# Reading an antibody interface, mutation by mutation

The target was a putative pterin-4-alpha-carbinolamine dehydratase from Pseudomonadota, and the binder an antibody Fv.

Target sequence: MIVDGLNIENEIPLWVLEGKTIQREFVFKNFKQAFEFMTLCAGYAEEIDHHPDWSNSWNKVSVSLSTHSAGALTKLDIQLAKAMDAFASQVSPN

Starting design: VH: QITLKESGPTLVKPTQTLTLTCTFSGFSSIKLLPGVSWIRQPPGKALEWLALIWYNDTKFNNPSLKSRLTVTKDTSKNQVVLTMTNMDPVDTATYYCARDLGFIPGDYWGQGTLVTVSS VL: DIQMTQSPSSLSTSVGDRVTITCRASQGISKKLAWYQQKPGKAPKLLIYEATSLESGVASRFSGSGSGTDFTFTISSLQPEDVATYFCQQGLNNITTFGQGTKLEIK

Predicted complex (target, then binder):
Amino acid sequence: MIVDGLNIENEIPLWVLEGKTIQREFVFKNFKQAFEFMTLCAGYAEEIDHHPDWSNSWNKVSVSLSTHSAGALTKLDIQLAKAMDAFASQVSPN
Amino acid sequence: QITLKESGPTLVKPTQTLTLTCTFSGFSSIKLLPGVSWIRQPPGKALEWLALIWYNDTKFNNPSLKSRLTVTKDTSKNQVVLTMTNMDPVDTATYYCARDLGFIPGDYWGQGTLVTVSS
Amino acid sequence: DIQMTQSPSSLSTSVGDRVTITCRASQGISKKLAWYQQKPGKAPKLLIYEATSLESGVASRFSGSGSGTDFTFTISSLQPEDVATYFCQQGLNNITTFGQGTKLEIK
Repeated sequence: MIVDGLNIENEIPLWVLEGKTIQREFVFKNFKQAFEFMTLCAGYAEEIDHHPDWSNSWNKVSVSLSTHSAGALTKLDIQLAKAMDAFASQVSPN
Repeated sequence: QITLKESGPTLVKPTQTLTLTCTFSGFSSIKLLPGVSWIRQPPGKALEWLALIWYNDTKFNNPSLKSRLTVTKDTSKNQVVLTMTNMDPVDTATYYCARDLGFIPGDYWGQGTLVTVSS
Repeated sequence: DIQMTQSPSSLSTSVGDRVTITCRASQGISKKLAWYQQKPGKAPKLLIYEATSLESGVASRFSGSGSGTDFTFTISSLQPEDVATYFCQQGLNNITTFGQGTKLEIK
């Protein structure tokens, strides 16, 4: 699927496309890591004014991204997904 | 709105230790900055990466300089500090700090500070 | 240590021309490559990240392509304000390296 000239499968291969959303579950060693991940993501989400639909249970963070104002996925969804992938790697290397 | 600024001495004598501070502002009040890199550029020459520190204090140094470099951070002051020992005239350069998001390196840079190493 | 070989080292061309600059990595770096523009006395400005993604606020005449070891930066139609030095930077592992730079001038 191409979004704003970007191939989602190539750009964010760990995310699952479902209708007008992209989704990923992150699993950490413990709650501290999950919360650090969410803290990094929250700071960036606020910076770019694009926010996830997400939940946290213990060491897991479930994320769903979409652009409601566009009624579709946009490059902001891909950008935030890439940030979350990078922050997860920083929080839990390997 | 996001800014980084380098501060420290502009003149250092050979063998002395250089200490540079990167102060950042305009970030989220959450105060958990992903990463900060130090980069230098001798006059008229290429950029050279020096060091990186992540939010969790994980650190990486340029292998050719690693014994001379120390990078630390003070989250309460929004500062990252680079220390470089045994300065030599060849270390004369403009020193920059930059934010590193992992997937985007260097999206915000300080203005740079010229450090001259001379007798 | 991953070496970045950037070419050409300098380039002089006309307004409106297509400009191509290349970087070659000494080993595969996937798409972990950024392109920067630097004008005299200024800090580098990020143009492209992850080989192909245009940074916010950067003109659409700039583009990047490549994966693995061979990467290309293109200006589709050179403008006078594009006179600068251009650098690539690899970021595969937390230890990064820059290309030596390409000085771009208008004849």

The site was mostly helical. Target Leu40, Tyr44, Ala83, Ala86 and Phe87 offered hydrophobic surface, while Glu11, Glu36, Glu47, Lys82 and Gln90 offered polar partners.

Every structure and binding effect here was computed, not measured. Numbering is sequential along each chain, with no antibody scheme. Each trial modified the incumbent, the best design so far.

## 1. Heavy-chain L101Y and F103N

In CDR-H3, Leu101 lay against target Tyr44 and Phe87, its backbone hydrogen-bonded to Gln90. Heavy-chain Phe103 touched target Tyr44, Lys82, Ala83 and Ala86. Together, L101Y and F103N greatly weakened predicted binding and were dropped. The variant could not be placed reliably, perhaps because more polar side chains suited this hydrophobic patch poorly.

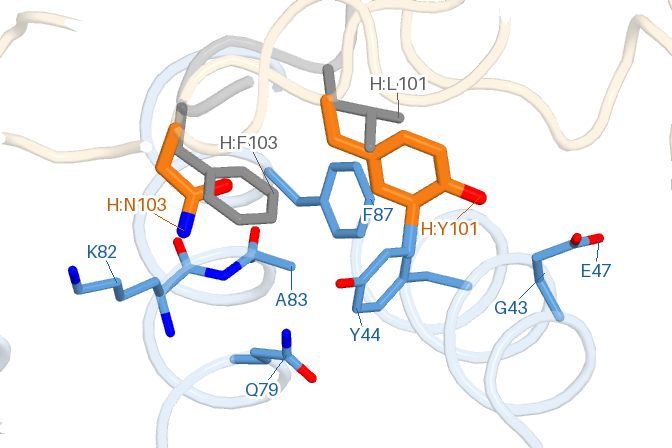
Heavy-chain L101Y and F103N, with old side chains gray, new ones orange, and target residues including Tyr44, Lys82 and Phe87 blue. These views use one predicted model apiece and draw its polar contacts as dashes; some don't hold up in repeat predictions, and the text doesn't count them.

## 2. Heavy-chain G35N

Gly35, in CDR-H1, had no consistent target contact. G35N was predicted to come out ahead and became the incumbent. Asn35 hydrogen-bonded to target Gln90, and light-chain Thr52 to target Glu11. These bonds probably outweighed the packing lost by heavy-chain Pro34 against target Leu40 and Phe87, and by heavy-chain Tyr55 against target Gln90.

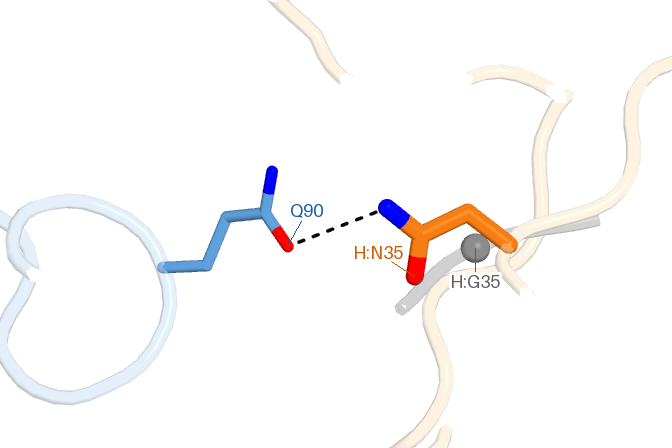
Heavy-chain G35N beside target Gln90.

## 3. Heavy-chain F103W

F103W enlarged the ring lying against target Tyr44, Lys82, Ala83 and Ala86. Predicted affinity declined, so phenylalanine stayed. Tryptophan kept those partners and reached Phe87, but light-chain Lys31 and Thr52 lost their bonds to target Glu11, as did light-chain Ser53 to target Lys82. The extra bulk may have displaced the light chain.

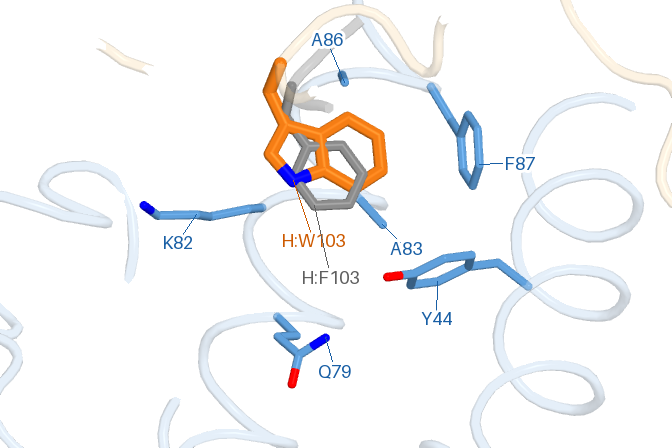
Heavy-chain F103W among target Tyr44, Lys82, Ala83, Ala86 and Phe87.

## 4. Heavy-chain L101T and light-chain E50D

Leu101 rested on target Tyr44 and Phe87, while Glu50, in CDR-L2, packed and formed a salt bridge with target Lys82. The mutations yielded a looser predicted binder and were discarded. Thr101 only grazed the patch, and Asp50 kept the bridge but sat near negatively charged target Glu11. Poorer packing, repulsion or both could have been responsible.

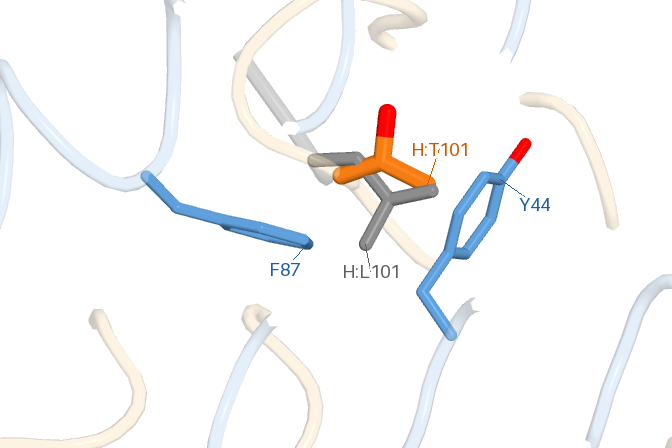
Heavy-chain L101T with target Tyr44 and Phe87.

## 5. Heavy-chain F103S and light-chain Y49F

Phe103 covered the patch around target Tyr44, whereas framework Tyr49 merely brushed target Gln79. Following F103S and Y49F, the complex showed severely impaired computed binding, and the incumbent stood. No dependable arrangement emerged. Losing the heavy-chain ring seemed the likelier cause, though the mutations were not separated.

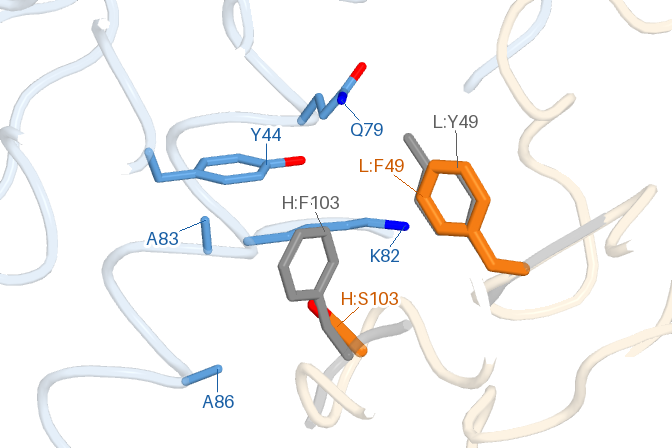
Heavy-chain F103S and light-chain Y49F overlaid on the earlier pose, near target Tyr44, Gln79 and Lys82.

## 6. Heavy-chain I104W

Ile104, in CDR-H3, made glancing contact with target Tyr44. I104W sharply weakened predicted binding and was set aside. Tryptophan found no lasting partner, and light-chain Glu50 lost its salt bridge to target Lys82. The large ring may have disturbed the neighbouring loops.

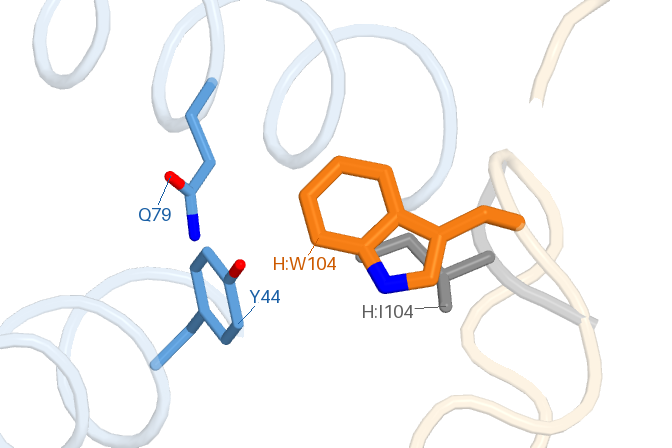
Heavy-chain I104W with target Tyr44 and Gln79.

## 7. Heavy-chain I30T and L32Y

In CDR-H1, Ile30 touched target Ala42 and Gly43, and Leu32 touched target Leu40. The double mutant was predicted to outperform the incumbent and replaced it. Thr30 made no persistent contact, while Tyr32 spread across target Glu36, Thr39 and Leu40. Broader coverage of that helix plausibly helped, but neither mutation could be credited alone.

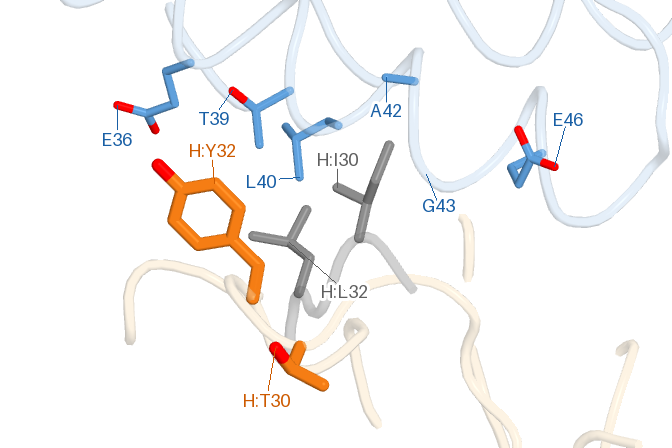
Heavy-chain L32Y and I30T with target Glu36, Thr39, Leu40, Ala42 and Gly43.

## 8. Heavy-chain W54K and light-chain S30G

Trp54, in CDR-H2, leaned on target Gln90, and Ser30, in CDR-L1, had no regular partner. For this variant, modelled affinity fell steeply, and neither mutation was kept. Lys54 scarcely reached Gln90, and Gly30 remained unengaged. Heavy-chain Leu101 lost target Phe87, and light-chain Glu50 lost its bridge to target Lys82, suggesting a wider shift of the interface.

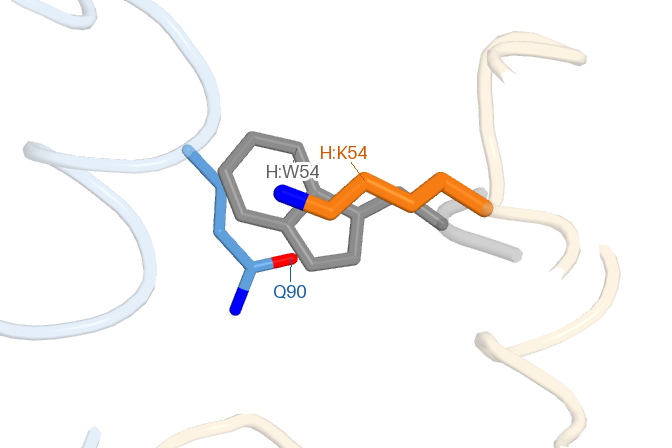
Heavy-chain W54K beside target Gln90.

## 9. Heavy-chain F103A

F103A removed the ring contacting target Tyr44, Lys82, Ala83 and Ala86. It yielded a far looser predicted binder, leaving the incumbent in place. No trustworthy placement was found. This single mutation isolated the position, and a methyl group presumably could not fill the space that phenylalanine had occupied.

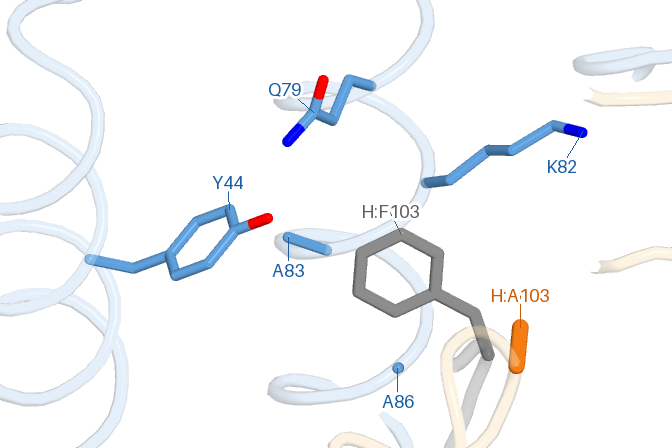
Heavy-chain F103A overlaid on the earlier pose, with target Tyr44, Lys82, Ala83 and Ala86.

## 10. Light-chain G91S

Gly91, in CDR-L3, had no stable target contact. Following G91S, the complex showed improved predicted binding, and the mutation was carried forward. Serine did not engage the target either, but heavy-chain Phe103 gained contact with target Gln79, and light-chain Glu50 no longer sat near target Glu11. The benefit was probably indirect, perhaps through loop positioning.

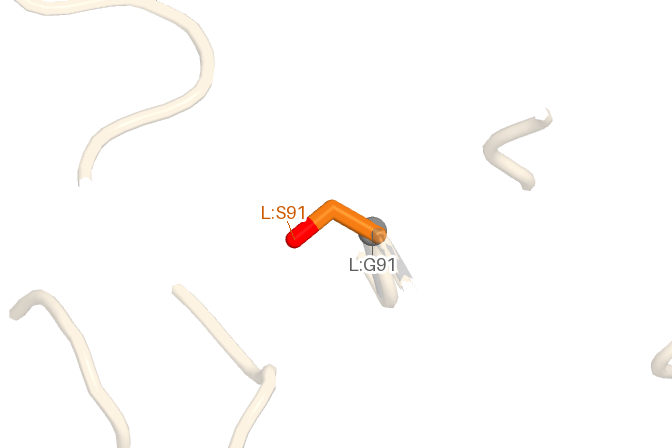
Light-chain G91S, with no target residue close enough to draw.

## 11. Heavy-chain N35H and Y55R

Asn35 hydrogen-bonded to target Gln90. Tyr55, in CDR-H2, hydrogen-bonded to target Glu36 and lay against it and Leu40. N35H with Y55R greatly weakened predicted binding, and the incumbent remained. The binding geometry was uncertain. Arginine might have been expected to suit Glu36, but charge may not have compensated for altered shape and hydrogen bonding at these positions.

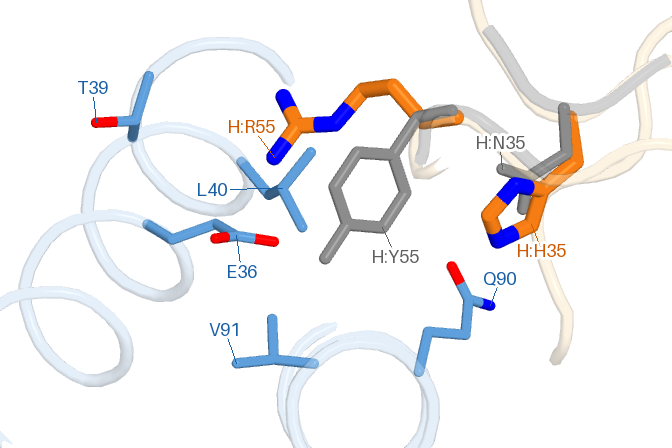
Heavy-chain Y55R and N35H overlaid on the earlier pose, with target Glu36, Leu40 and Gln90.

## 12. Light-chain L54Y

The backbone of Leu54, in CDR-L2, hydrogen-bonded to target Lys75. L54Y was predicted to finish about level with the incumbent and was not adopted. Tyr54 only skimmed Lys75, and heavy-chain Phe103 lost target Gln79, suggesting that these contacts mattered little.

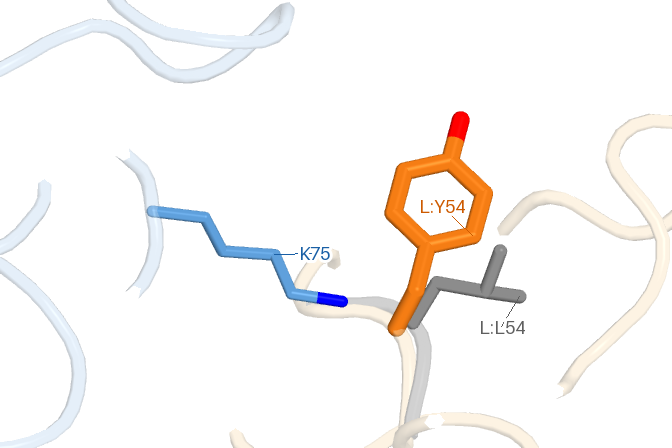
Light-chain L54Y beside target Lys75.

## 13. Heavy-chain T30A

Thr30 had no settled partner on the target. For T30A, predicted affinity held roughly steady, and threonine stayed. Alanine was likewise unengaged, and heavy-chain Phe103 again lost target Gln79. The threonine hydroxyl appeared dispensable.

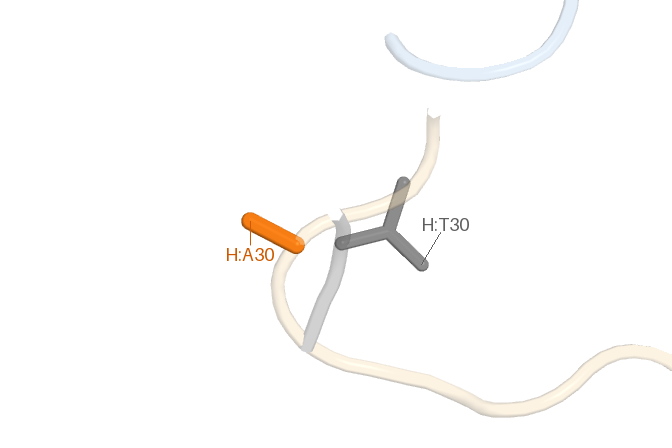
Heavy-chain T30A, with no target residue near enough to show.

## 14. Heavy-chain R99P

Arg99, in CDR-H3, formed a salt bridge with target Glu47. R99P yielded a much looser predicted binder and was rejected. The complex could not be modelled with confidence. Proline removes the positive charge and restricts the backbone, and either change could have unsettled the loop.

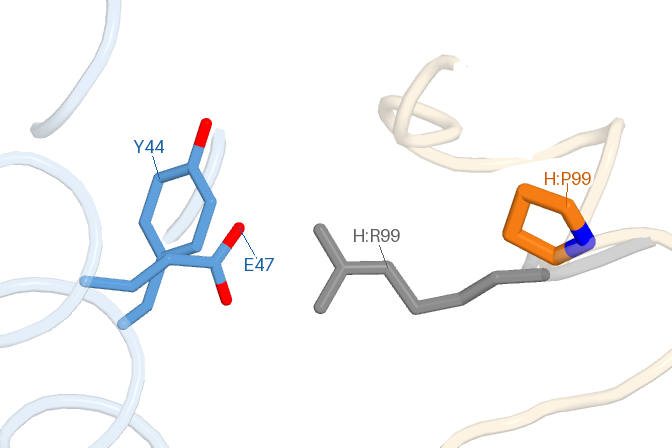
Heavy-chain R99P overlaid on the earlier pose, with target Tyr44 and Glu47.

## 15. Light-chain E55D

Glu55, in CDR-L2, lightly touched target Lys75. Following E55D, computed binding was essentially unchanged, and the incumbent stayed. Aspartate kept the charge and the faint contact, so side-chain length probably mattered little here.

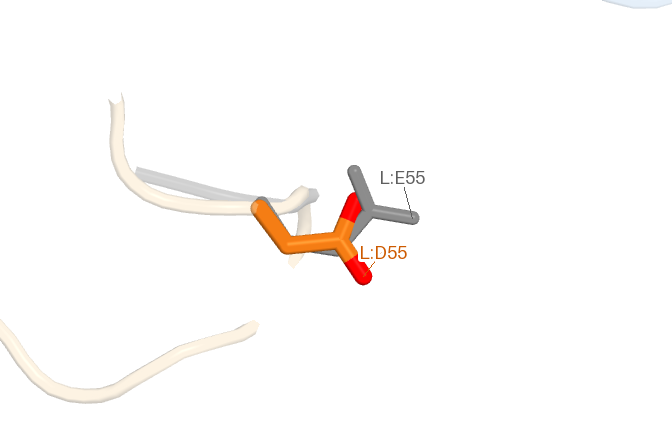
Light-chain E55D, with no target residue within drawing range.

## 16. Heavy-chain L101V and light-chain S53D

Leu101 contacted target Tyr44, Phe87 and Gln90, while Ser53, in CDR-L2, hydrogen-bonded to target Lys82. The pair strongly weakened predicted binding and was dropped. Val101 retained only Phe87. Asp53 formed a salt bridge with Lys82 but approached target Glu11, while light-chain Glu50 and Thr52 lost their respective holds on those residues. Shorter hydrophobic reach and crowded negative charge may both have contributed.

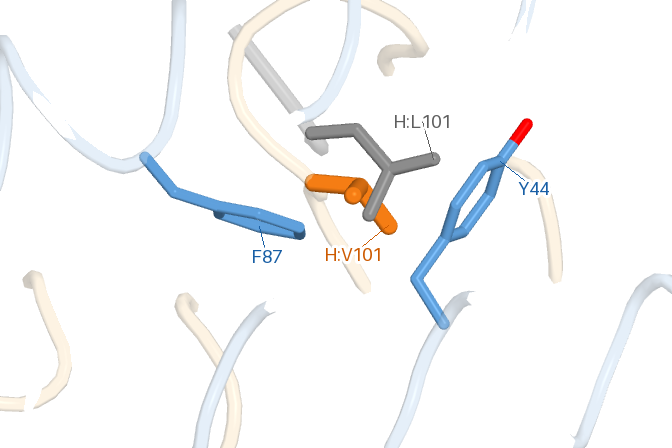
Heavy-chain L101V with target Tyr44 and Phe87.

## 17. Heavy-chain W54R and light-chain T96S

Trp54 rested against target Gln90, and Thr96, in CDR-L3, had no sustained contact. The variant was predicted to roughly match the incumbent, which was retained. Arg54 preserved the packing, and Ser96 remained unengaged. Arginine's flat guanidinium group may have replaced the ring better than lysine did, although the accompanying mutations differed.

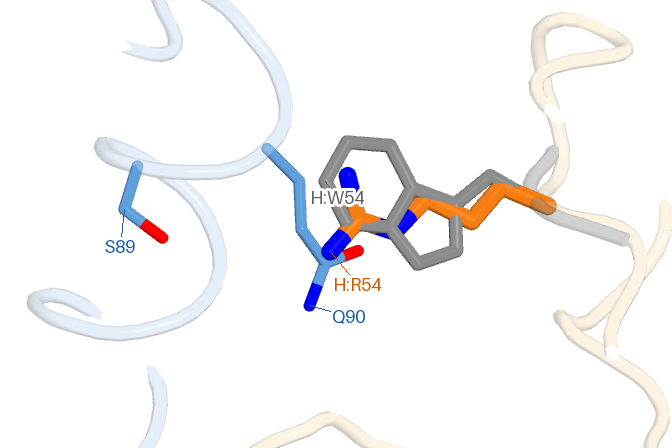
Heavy-chain W54R with target Ser89 and Gln90.

## The resulting design

The best design carried heavy-chain I30T, L32Y and G35N with light-chain G91S. Its predicted binding was far better than that of the start, and its interface was modelled with confidence.

Final design: VH: QITLKESGPTLVKPTQTLTLTCTFSGFSSTKYLPNVSWIRQPPGKALEWLALIWYNDTKFNNPSLKSRLTVTKDTSKNQVVLTMTNMDPVDTATYYCARDLGFIPGDYWGQGTLVTVSS VL: DIQMTQSPSSLSTSVGDRVTITCRASQGISKKLAWYQQKPGKAPKLLIYEATSLESGVASRFSGSGSGTDFTFTISSLQPEDVATYFCQQSLNNITTFGQGTKLEIK

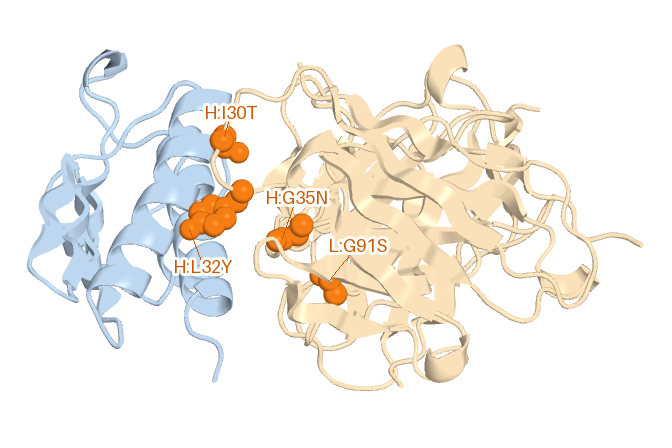
The whole final complex, with the target pale blue, the binder pale orange and side chains differing from the start as orange spheres.

## What this target wants

The predictions favored a closely fitted hydrophobic centre, with heavy-chain Leu101 against target Tyr44 and Phe87, and heavy-chain Phe103 between target Tyr44 and the helix bearing Ala83. Every variant altering either residue fared worse, whether the replacement was larger or smaller.

Around that centre, they favored heavy-chain Arg99 opposite target Glu47, a hydrogen-bonding asparagine at heavy-chain 35 for target Gln90, and tyrosines at heavy-chain 32 and 55 along target Glu36 and Leu40. Heavy-chain 54 appeared to need a broad, flat group against target Gln90. In the light chain, the preferred design paired Lys31 and Thr52 with target Glu11, and Glu50 and Ser53 with target Lys82, while Ser91 seemed to help indirectly.

The predictions argued against proline at heavy-chain 99, tryptophan at heavy-chain 104 and, more tentatively, additional negative charge near target Glu11.